A nanobody against a putative quinol monooxygenase

A phenylalanine on one of the target's helices lies at the centre of this binding site, with polar helical residues to one side and a strand to the other. The target is a putative quinol monooxygenase from an unclassified Sphingomonas, possibly one domain of it, and the binder is a 116-residue nanobody. All structures here are modelled, so every effect on binding is a prediction rather than a measurement.

Target sequence: MRAKAEPRRAIRMYAKELSWRCAASLVLRTRPRVQVNKGNEAMAKVALLIEMNAKPGKEAEVEAFLAKEASLVAGEPGTLTWHAAKIEGETGVYRVFDTFVDEAARDAHLNGPAGQEFFDKAGELFSESKMSRLQVVAHK

Starting nanobody: EVKLVESGGGLVQPGGSLRLSCAASGSSDILFIMGWYRQTPGKQRDLVADILGNRPRNYGDSVKGRFTISRDNTKNTVYLQMNSLKPEDTAVYYCYGITLGGTKYWGQGTQVTVSS

Structure prediction before any mutation:
């Protein structure tokens, strides 16, 4: 049984999409119109919720790690939104909520650089972590 | 509740190869470390290999160079490629997985027998 009675909070993520899509190295002829967040949000089918507790004294390092994760995720075409947040009023308690176009995109995230970096650093940074695979049931 | 199910065990001649698989089912909890222990009758379980995410971490001294552990992070599935098998490798092989919070799960085991 898990020793920690942490509040489970599913945060409805504000969908933000920047369709700066494919690297310019692929095509020079066109700059597609910038996609607005609403289009990507309408396509989200699956999500992840990661619940993490930082080890005491590691909070600054965790936040630096989360900033690096955001930059790695920016290169993932099927990751539609990604937000990392800390629980107000608690020290070292974080939530990450990500949405994806489909299961294949979620799998690519987990097997890609962002996923492996989390695995590589988790033992150093976190005392507890859980992941939930989610189906998106509503958004605005 | 995570359940671990091994497959791929069996009888093989010395010098042969087997590939063990272990798949997690039931829960979507992430297993940060997965791996294999083995046990012969009358002895404690010995570490064979483990892996952190998809990066191999430890190998038992007697299997280094012959066994290769690998994993697909998306499936909570771990594999053990066992080459150049010896009679001493005969054992029940148990899959295990560990959450970051320290909860450990064990499979029921699969028999590997190396015999002429």
């Amino acid at each position: 049984m898990r020793a920690k009675a942490e509040p489970r909070r599913a945060i409805r993520m504000y969908a933000k999409e920047l369709s700066w899509r494919c690297a310019a190295s692929l095509v020079l002829r066109t700059r597609p119109r910038v996609q607005v967040n609403k289009g990507n949000e309408a396509m989200a089918k699956v999500a992840l919720l990661i619940e993490m507790n930082a080890k005491p004294g590691k909070e600054a390092e965790v936040e630096a790690f989360l900033a690096k994760e955001a930059s790695l995720v920016a290169g993932e075409p099927g990751t539609l939104t990604w937000h990392a947040a800390k629980i107000e009023g608690e020290t070292g308690v974080y939530r990450v909520f990500d949405t994806f176009v489909d299961e294949a995109a979620r799998d690519a995230h987990l097997n890609g650089p962002a996923g492996q970096e989390f695995f590589d650093k988790a033992g150093e940074l976190f005392s507890e972590s859980k992941m939930s695979r989610l189906q998106v049931v509503a958004h605005k | 509740e995570v359940k671990l199910v091994e497959s791929g065990g069996g009888l093989v001649q010395p010098g042969g190869s087997l590939r063990l698989s272990c798949a997690a089912s039931g829960s979507s909890d992430i297993l940060f470390i997965m791996g294999w222990y083995r046990q012969t009758p009358g002895k404690q379980r010995d570490l064979v290999a483990d892996i952190l995410g998809n990066r191999p971490r430890n190998y038992g001294d007697s299997v280094k160079g012959r066994f290769t552990i690998s994993r697909d992070n998306t499936k909570n599935t771990v594999y053990l490629q066992m080459n150049s098998l010896k009679p001493e490798d005969t054992a029940v092989y148990y899959c295990y997985g560990i959450t970051l919070g320290g909860t450990k799960y064990w499979g029921q085991g699969t028999q590997v027998t190396v015999s002429s």

Numbering runs sequentially along each chain, without an antibody scheme. The central phenylalanine is the target's Phe119, and the binder's Ile30 and Phe32 in CDR1 and Asn73 in the framework rest against it. From CDR2, Leu52 and Asn54 make backbone hydrogen bonds to target Gln116, while Arg55 pairs with target Asp120. Framework residues 72 to 74 meet the target's Asp107, Leu110, Asn111 and Arg133, and Leu100 in CDR3 lies against its Ala122, Glu128 and Ser129. Every edit is to the binder, and each variant is compared with the current lead, initially this starting design.

The first variant, p.Gly101Ala in CDR3, is expected to make little difference. Glycine only grazes target Ser127, and alanine does the same, although the pose shifts. The added methyl group finds no new partner, and the starting design remains the current lead.

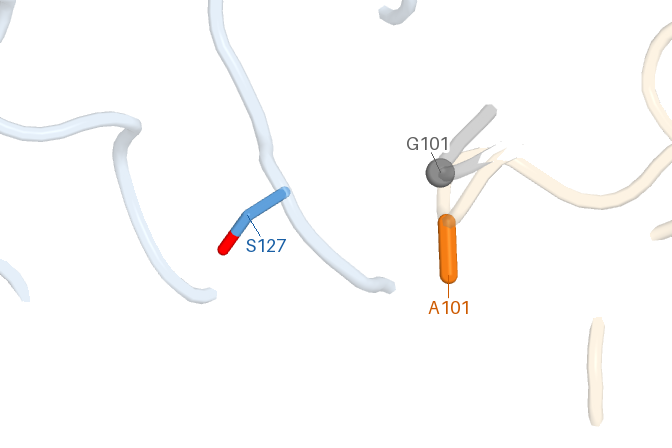
p.Gly101Ala beside target Ser127, with the old binder laid onto the new pose; in close-ups the old side chain is gray, the new one orange and target residues blue. Only one of the repeated predictions is pictured each time, with dashes for its possible hydrogen bonds; a bond that most other predictions lack is treated as absent in the text.

In CDR1, p.Ser28Arg is expected to help, and it becomes the current lead. Serine hardly reaches target Met131. Arginine forms a salt bridge with target Glu51, lies along Met131 and Ser132, hydrogen-bonds to Ser132 and pairs its backbone with that of Met131. The binder's Ile30 and Gly101 also gain backbone bonds to target Ser129 and Ser127, respectively. The long cationic side chain probably secures CDR1 along the strand, outweighing the loss of Asn73's bond to target Gln116 and the approach of Asp29 to the like-charged target Glu128.

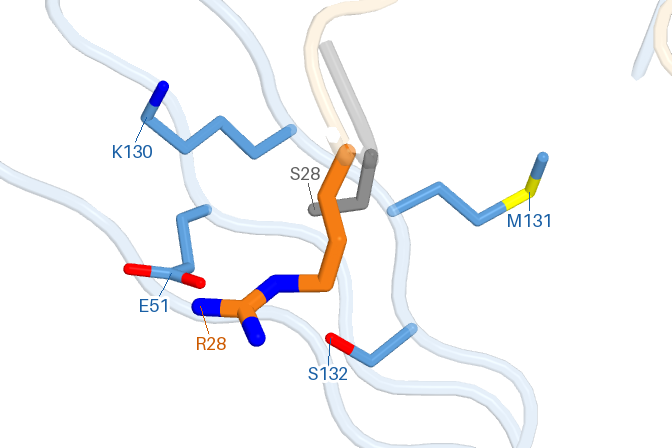
p.Ser28Arg with target Glu51, Lys130, Met131 and Ser132.

One position along, p.Asp29Gly is expected to hurt. Aspartate sits near target Glu128 but also forms a salt bridge with target Lys130, and with glycine the binder has no reliable placement. Losing the bridge, perhaps along with some loop rigidity, seems to cost more than relieving the repulsion gains.

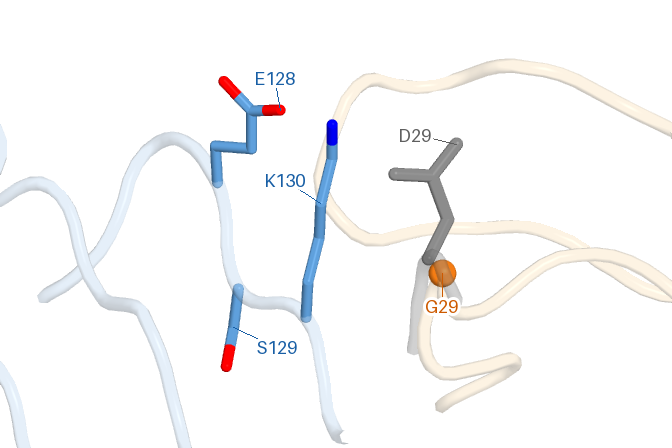
p.Asp29Gly with target Glu128, Ser129 and Lys130.

With p.Gly101Pro in CDR3, binding is expected to be badly hurt. Glycine in the current lead bonds backbone to backbone with target Ser127, whereas the proline variant cannot be docked with confidence. Proline has no amide hydrogen and restricts the backbone, either of which could disrupt that pairing.

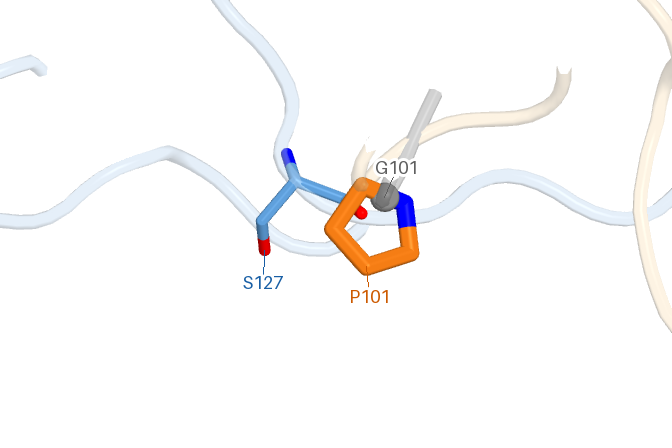
p.Gly101Pro laid onto the earlier pose, beside target Ser127.

The next variant combines p.Arg28Gly and p.Phe32Arg in CDR1 with p.Gly53Leu in CDR2, and is expected to hurt severely. It removes the arginine that bridges to target Glu51, puts a charge where an aromatic ring met target Phe119, and adds bulk where glycine skimmed Gln116 and Phe119. No dependable pose emerges, and the blame cannot be assigned to one edit.

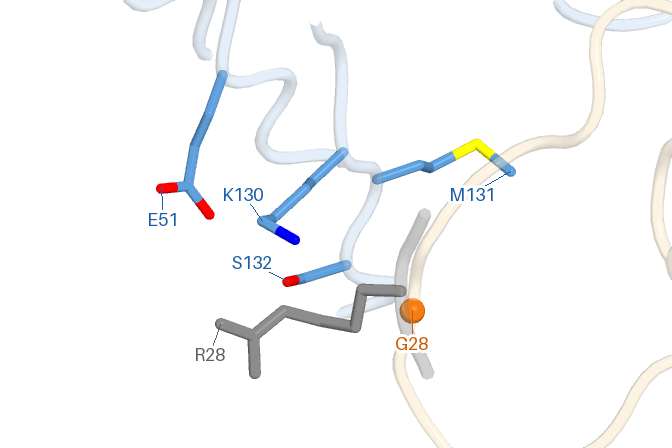
p.Arg28Gly laid onto the earlier pose, with target Glu51, Lys130, Met131 and Ser132.

In CDR2, p.Asn54Asp is expected to hurt a great deal. Asparagine bonds to target Gln116 through its backbone, which aspartate could also do, yet the variant's placement becomes uncertain. The likely cause is the new negative charge, facing a helical surface that already carries the target's Asp107 and Asp120.

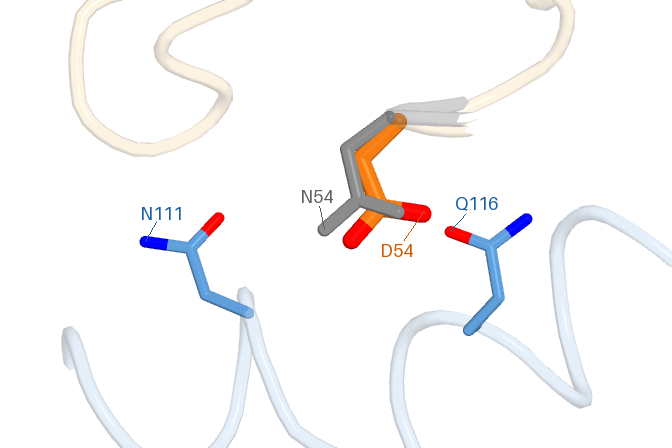
p.Asn54Asp laid onto the earlier pose, with target Asn111 and Gln116.

The CDR1 edit p.Arg28Lys is expected to hurt. Lysine keeps the positive charge, but the model no longer settles on a pose. Arginine's longer reach and flat guanidinium group, with its several hydrogen-bond donors, may be what allows this position to engage both Glu51 and Ser132 of the target.

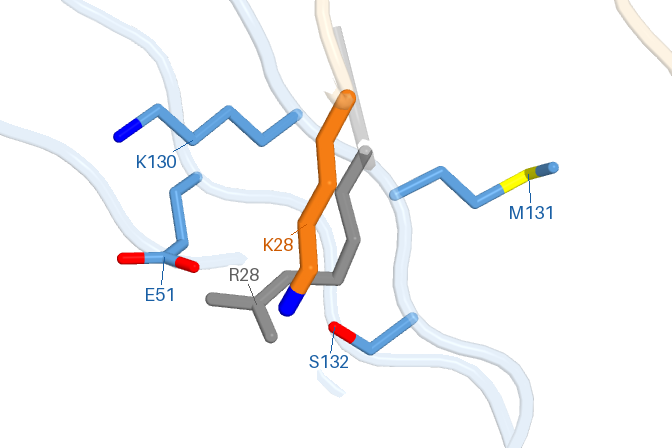
p.Arg28Lys with target Glu51, Lys130, Met131 and Ser132.

Also in CDR1, p.Leu31Glu is expected to hurt greatly. Leucine makes only glancing contact with target Phe119, so the interface contacts do not explain why glutamate leaves the complex ill defined. Leucine may support the loop's shape, or a charge may be unwelcome near this hydrophobic patch.

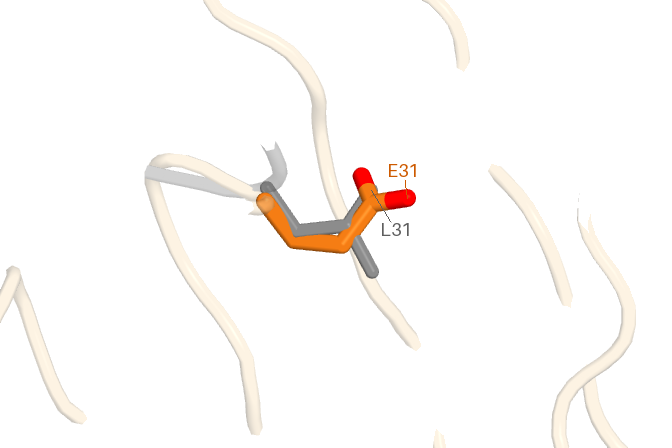
p.Leu31Glu laid onto the earlier pose, with no target residue close enough to be drawn.

Back in CDR3, p.Gly101Tyr is expected to hurt. Tyrosine lies against target Glu128 and hydrogen-bonds to it, but glycine's backbone bond to Ser127 is gone. The new contacts evidently do not compensate. Taken with the alanine and proline results, this suggests that the position suits a small residue that leaves the backbone free.

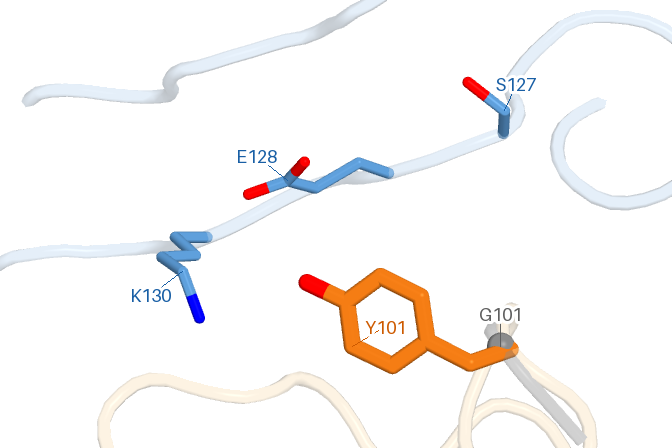
p.Gly101Tyr with target Ser127, Glu128 and Lys130.

The CDR2 edit p.Gly53Ala is expected to hurt. Glycine only brushes target Gln116 and Phe119, yet one added methyl group leaves the docking in doubt. Its binder neighbours Leu52 and Asn54 both bond to Gln116 through their backbones, so this turn may need glycine's small size or unusual backbone angles.

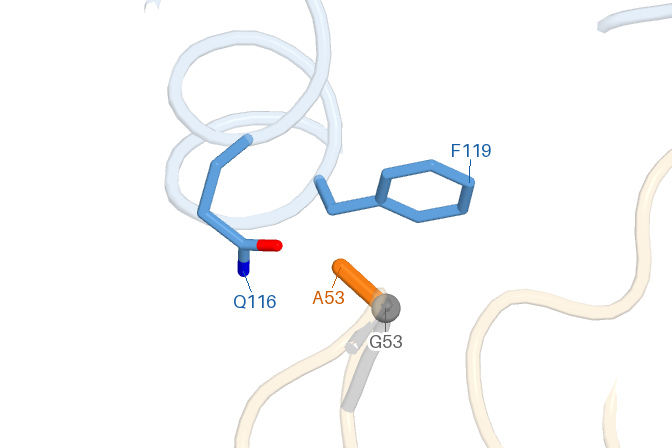
p.Gly53Ala laid onto the earlier pose, with target Gln116 and Phe119.

Together, p.Arg28Ser and p.Asp29Val in CDR1 and p.Arg55Thr in CDR2 are expected to hurt heavily. The original residues form salt bridges with target Glu51, Lys130 and Asp120, respectively, and their replacements are all uncharged. The variant has no trustworthy pose, which fits a loss of charge pairing without showing which pair matters most.

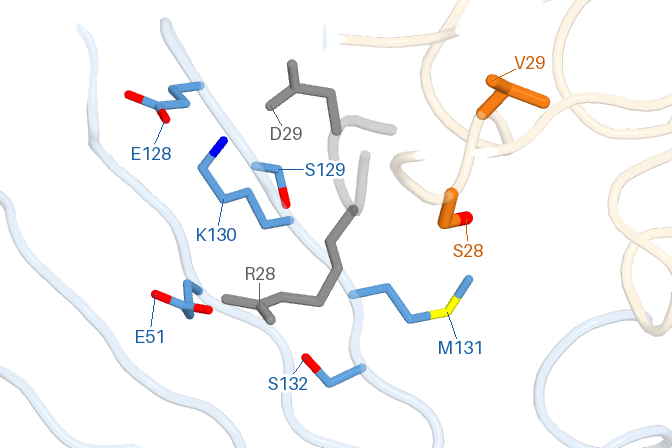
p.Arg28Ser and p.Asp29Val laid onto the earlier pose, with target Glu51 and the stretch from Glu128 to Ser132.

On its own, p.Arg55Gly in CDR2 is expected to hurt sharply. Glycine cannot replace arginine's salt bridge with target Asp120, and the binder's position becomes unclear. The bridge probably anchors CDR2 to the helix, although added flexibility could contribute to the loss.

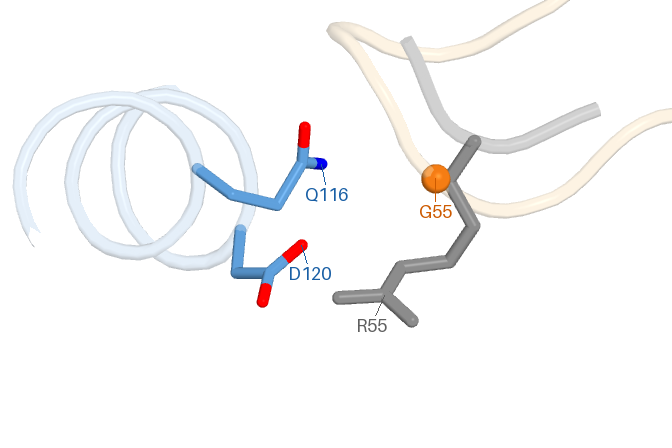
p.Arg55Gly laid onto the earlier pose, with target Gln116 and Asp120.

Next to it, p.Asn54Arg is expected to help, giving a new current lead that also carries Arg28. Arginine keeps the backbone bond to target Gln116 and extends to Asn111, resting on that residue and hydrogen-bonding to its backbone. The binder's framework Arg71 also comes against target Phe119. Set beside the aspartate result, this suggests that a long, positive hydrogen-bond donor suits this surface.

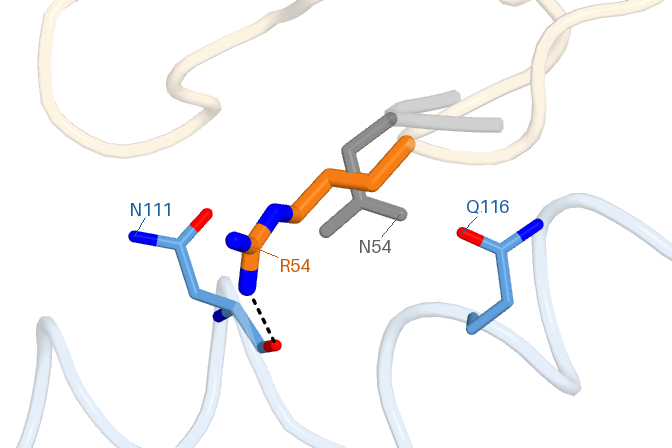
p.Asn54Arg with target Asn111 and Gln116.

A variant with p.Arg28Leu and p.Ile30Gly in CDR1 and p.Leu100Gly in CDR3 is expected to hurt very substantially. Leucine cannot reproduce arginine's polar bonds to target Glu51 and Ser132. The glycines strip away Ile30's packing against target Phe118, Phe119 and Ser129 to Met131, and Leu100's against Ala122, Glu128 and Ser129. No convincing pose remains, and the separate contributions are unknown.

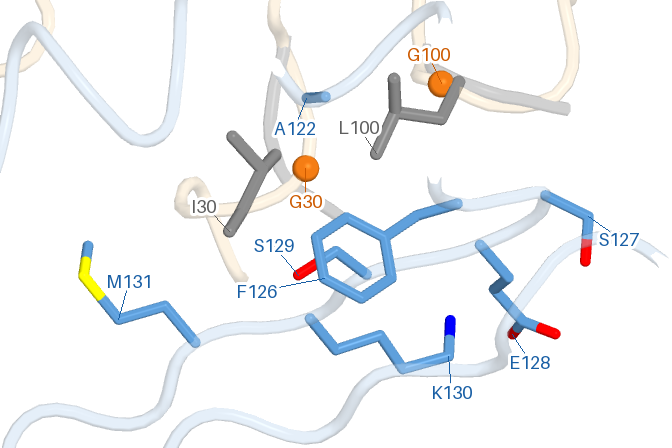
p.Leu100Gly and p.Ile30Gly laid onto the earlier pose, with target Ala122 and the stretch from Phe126 to Met131.

In CDR3, p.Leu100Val is expected to help greatly, and it joins both arginine edits in the current lead. Valine retains leucine's contacts with target Ala122, Glu128 and Ser129 and adds Phe118 and Phe126. The shorter, β-branched side chain may seat more snugly between helix and strand. Elsewhere, the binder's Phe32 gains contact with target Ala122 and Gly123, while Arg71 leaves Phe119. Arg28 stops packing against target Ser132 and now has its charge near that of Lys130.

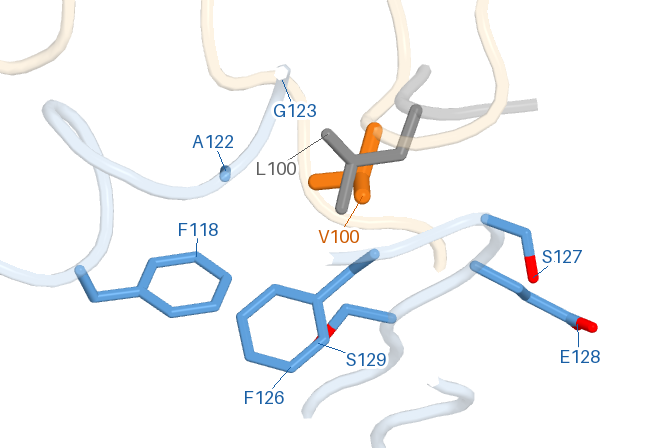
p.Leu100Val with target Phe118, Ala122, Phe126, Glu128 and Ser129.

No appreciable change is expected from p.Arg57Ile in CDR2. Neither arginine nor isoleucine makes a lasting contact with the target, which probably explains why so different a side chain is tolerated. The current lead keeps Arg57.

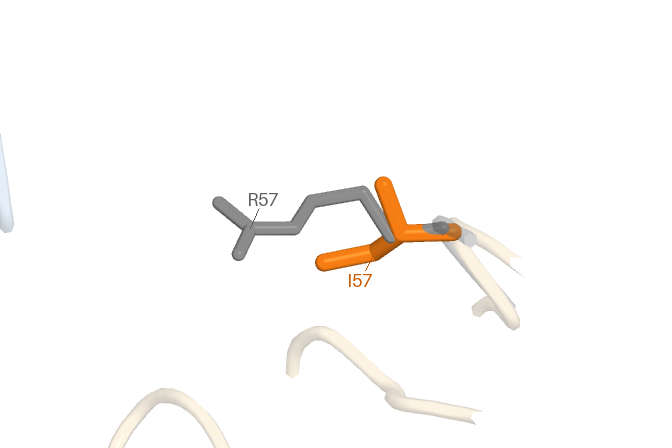
p.Arg57Ile, with no target residue close enough to be drawn.

The combination of p.Phe32Ala in CDR1 with p.Gly101Ala and p.Gly102Lys in CDR3 is expected to help, and all three edits are carried forward. Ala32 gives up the ring's packing against target Phe119, Ala122 and Gly123, keeping only a light touch on Phe119. Ala101, like the glycine it replaces in this lead, just grazes target Ser127 and Glu128. Lys102 brushes target Gly123, where glycine had no stable contact. These contacts do not explain the gain, and no single edit can be credited, since p.Gly101Ala alone was neutral in the starting design and the others were not tried separately.

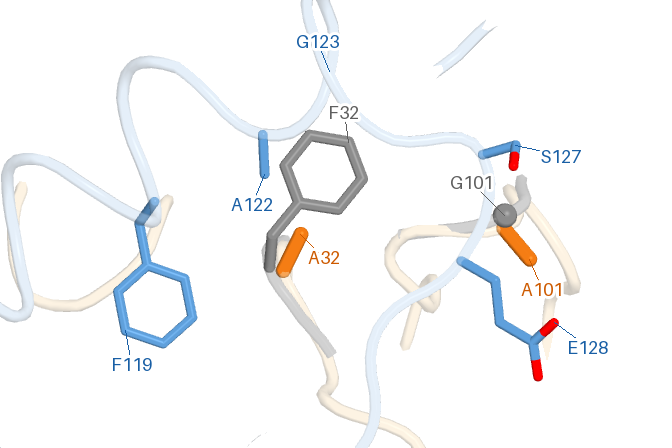
p.Phe32Ala and p.Gly101Ala with target Phe119, Ala122, Gly123, Ser127 and Glu128.

This variant is the best design overall. It carries p.Ser28Arg, p.Phe32Ala, p.Asn54Arg, p.Leu100Val, p.Gly101Ala and p.Gly102Lys, has a confidently modelled interface, and is predicted to bind far better than the starting nanobody.

Final nanobody: EVKLVESGGGLVQPGGSLRLSCAASGSRDILAIMGWYRQTPGKQRDLVADILGRRPRNYGDSVKGRFTISRDNTKNTVYLQMNSLKPEDTAVYYCYGITVAKTKYWGQGTQVTVSS

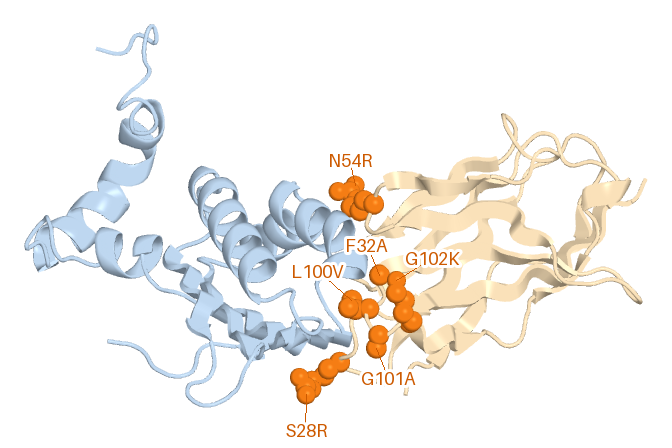
The whole final complex, with the target pale blue, the binder pale orange and side chains that differ from the start as orange spheres.

Against this target, the predictions favor a compact hydrophobic centre flanked by specific polar anchors. In the centre, binder Ile30 covers target Phe118 and Phe119, and valine at position 100 fits among Phe118, Ala122 and Phe126 better than leucine does. An aromatic ring at 32 appears dispensable, at least alongside the edits at 101 and 102. Along the target's strand, the predictions favor arginine at 28 for Glu51 and Ser132, aspartate at 29 for Lys130, and backbone pairing with Ser129 and Met131. On the helical side, they favor arginine at 54 for Asn111 and at 55 for Asp120, with glycine at 53 between the backbone bonds to Gln116. Framework residues 72 to 74 also contact the target in the final model, but were never varied. The changes predicted to be worth avoiding are acidic residues at 31 or 54, lysine in place of Arg28, removal of the side chains at 29 or 55, added bulk at 53, and proline or tyrosine at 101.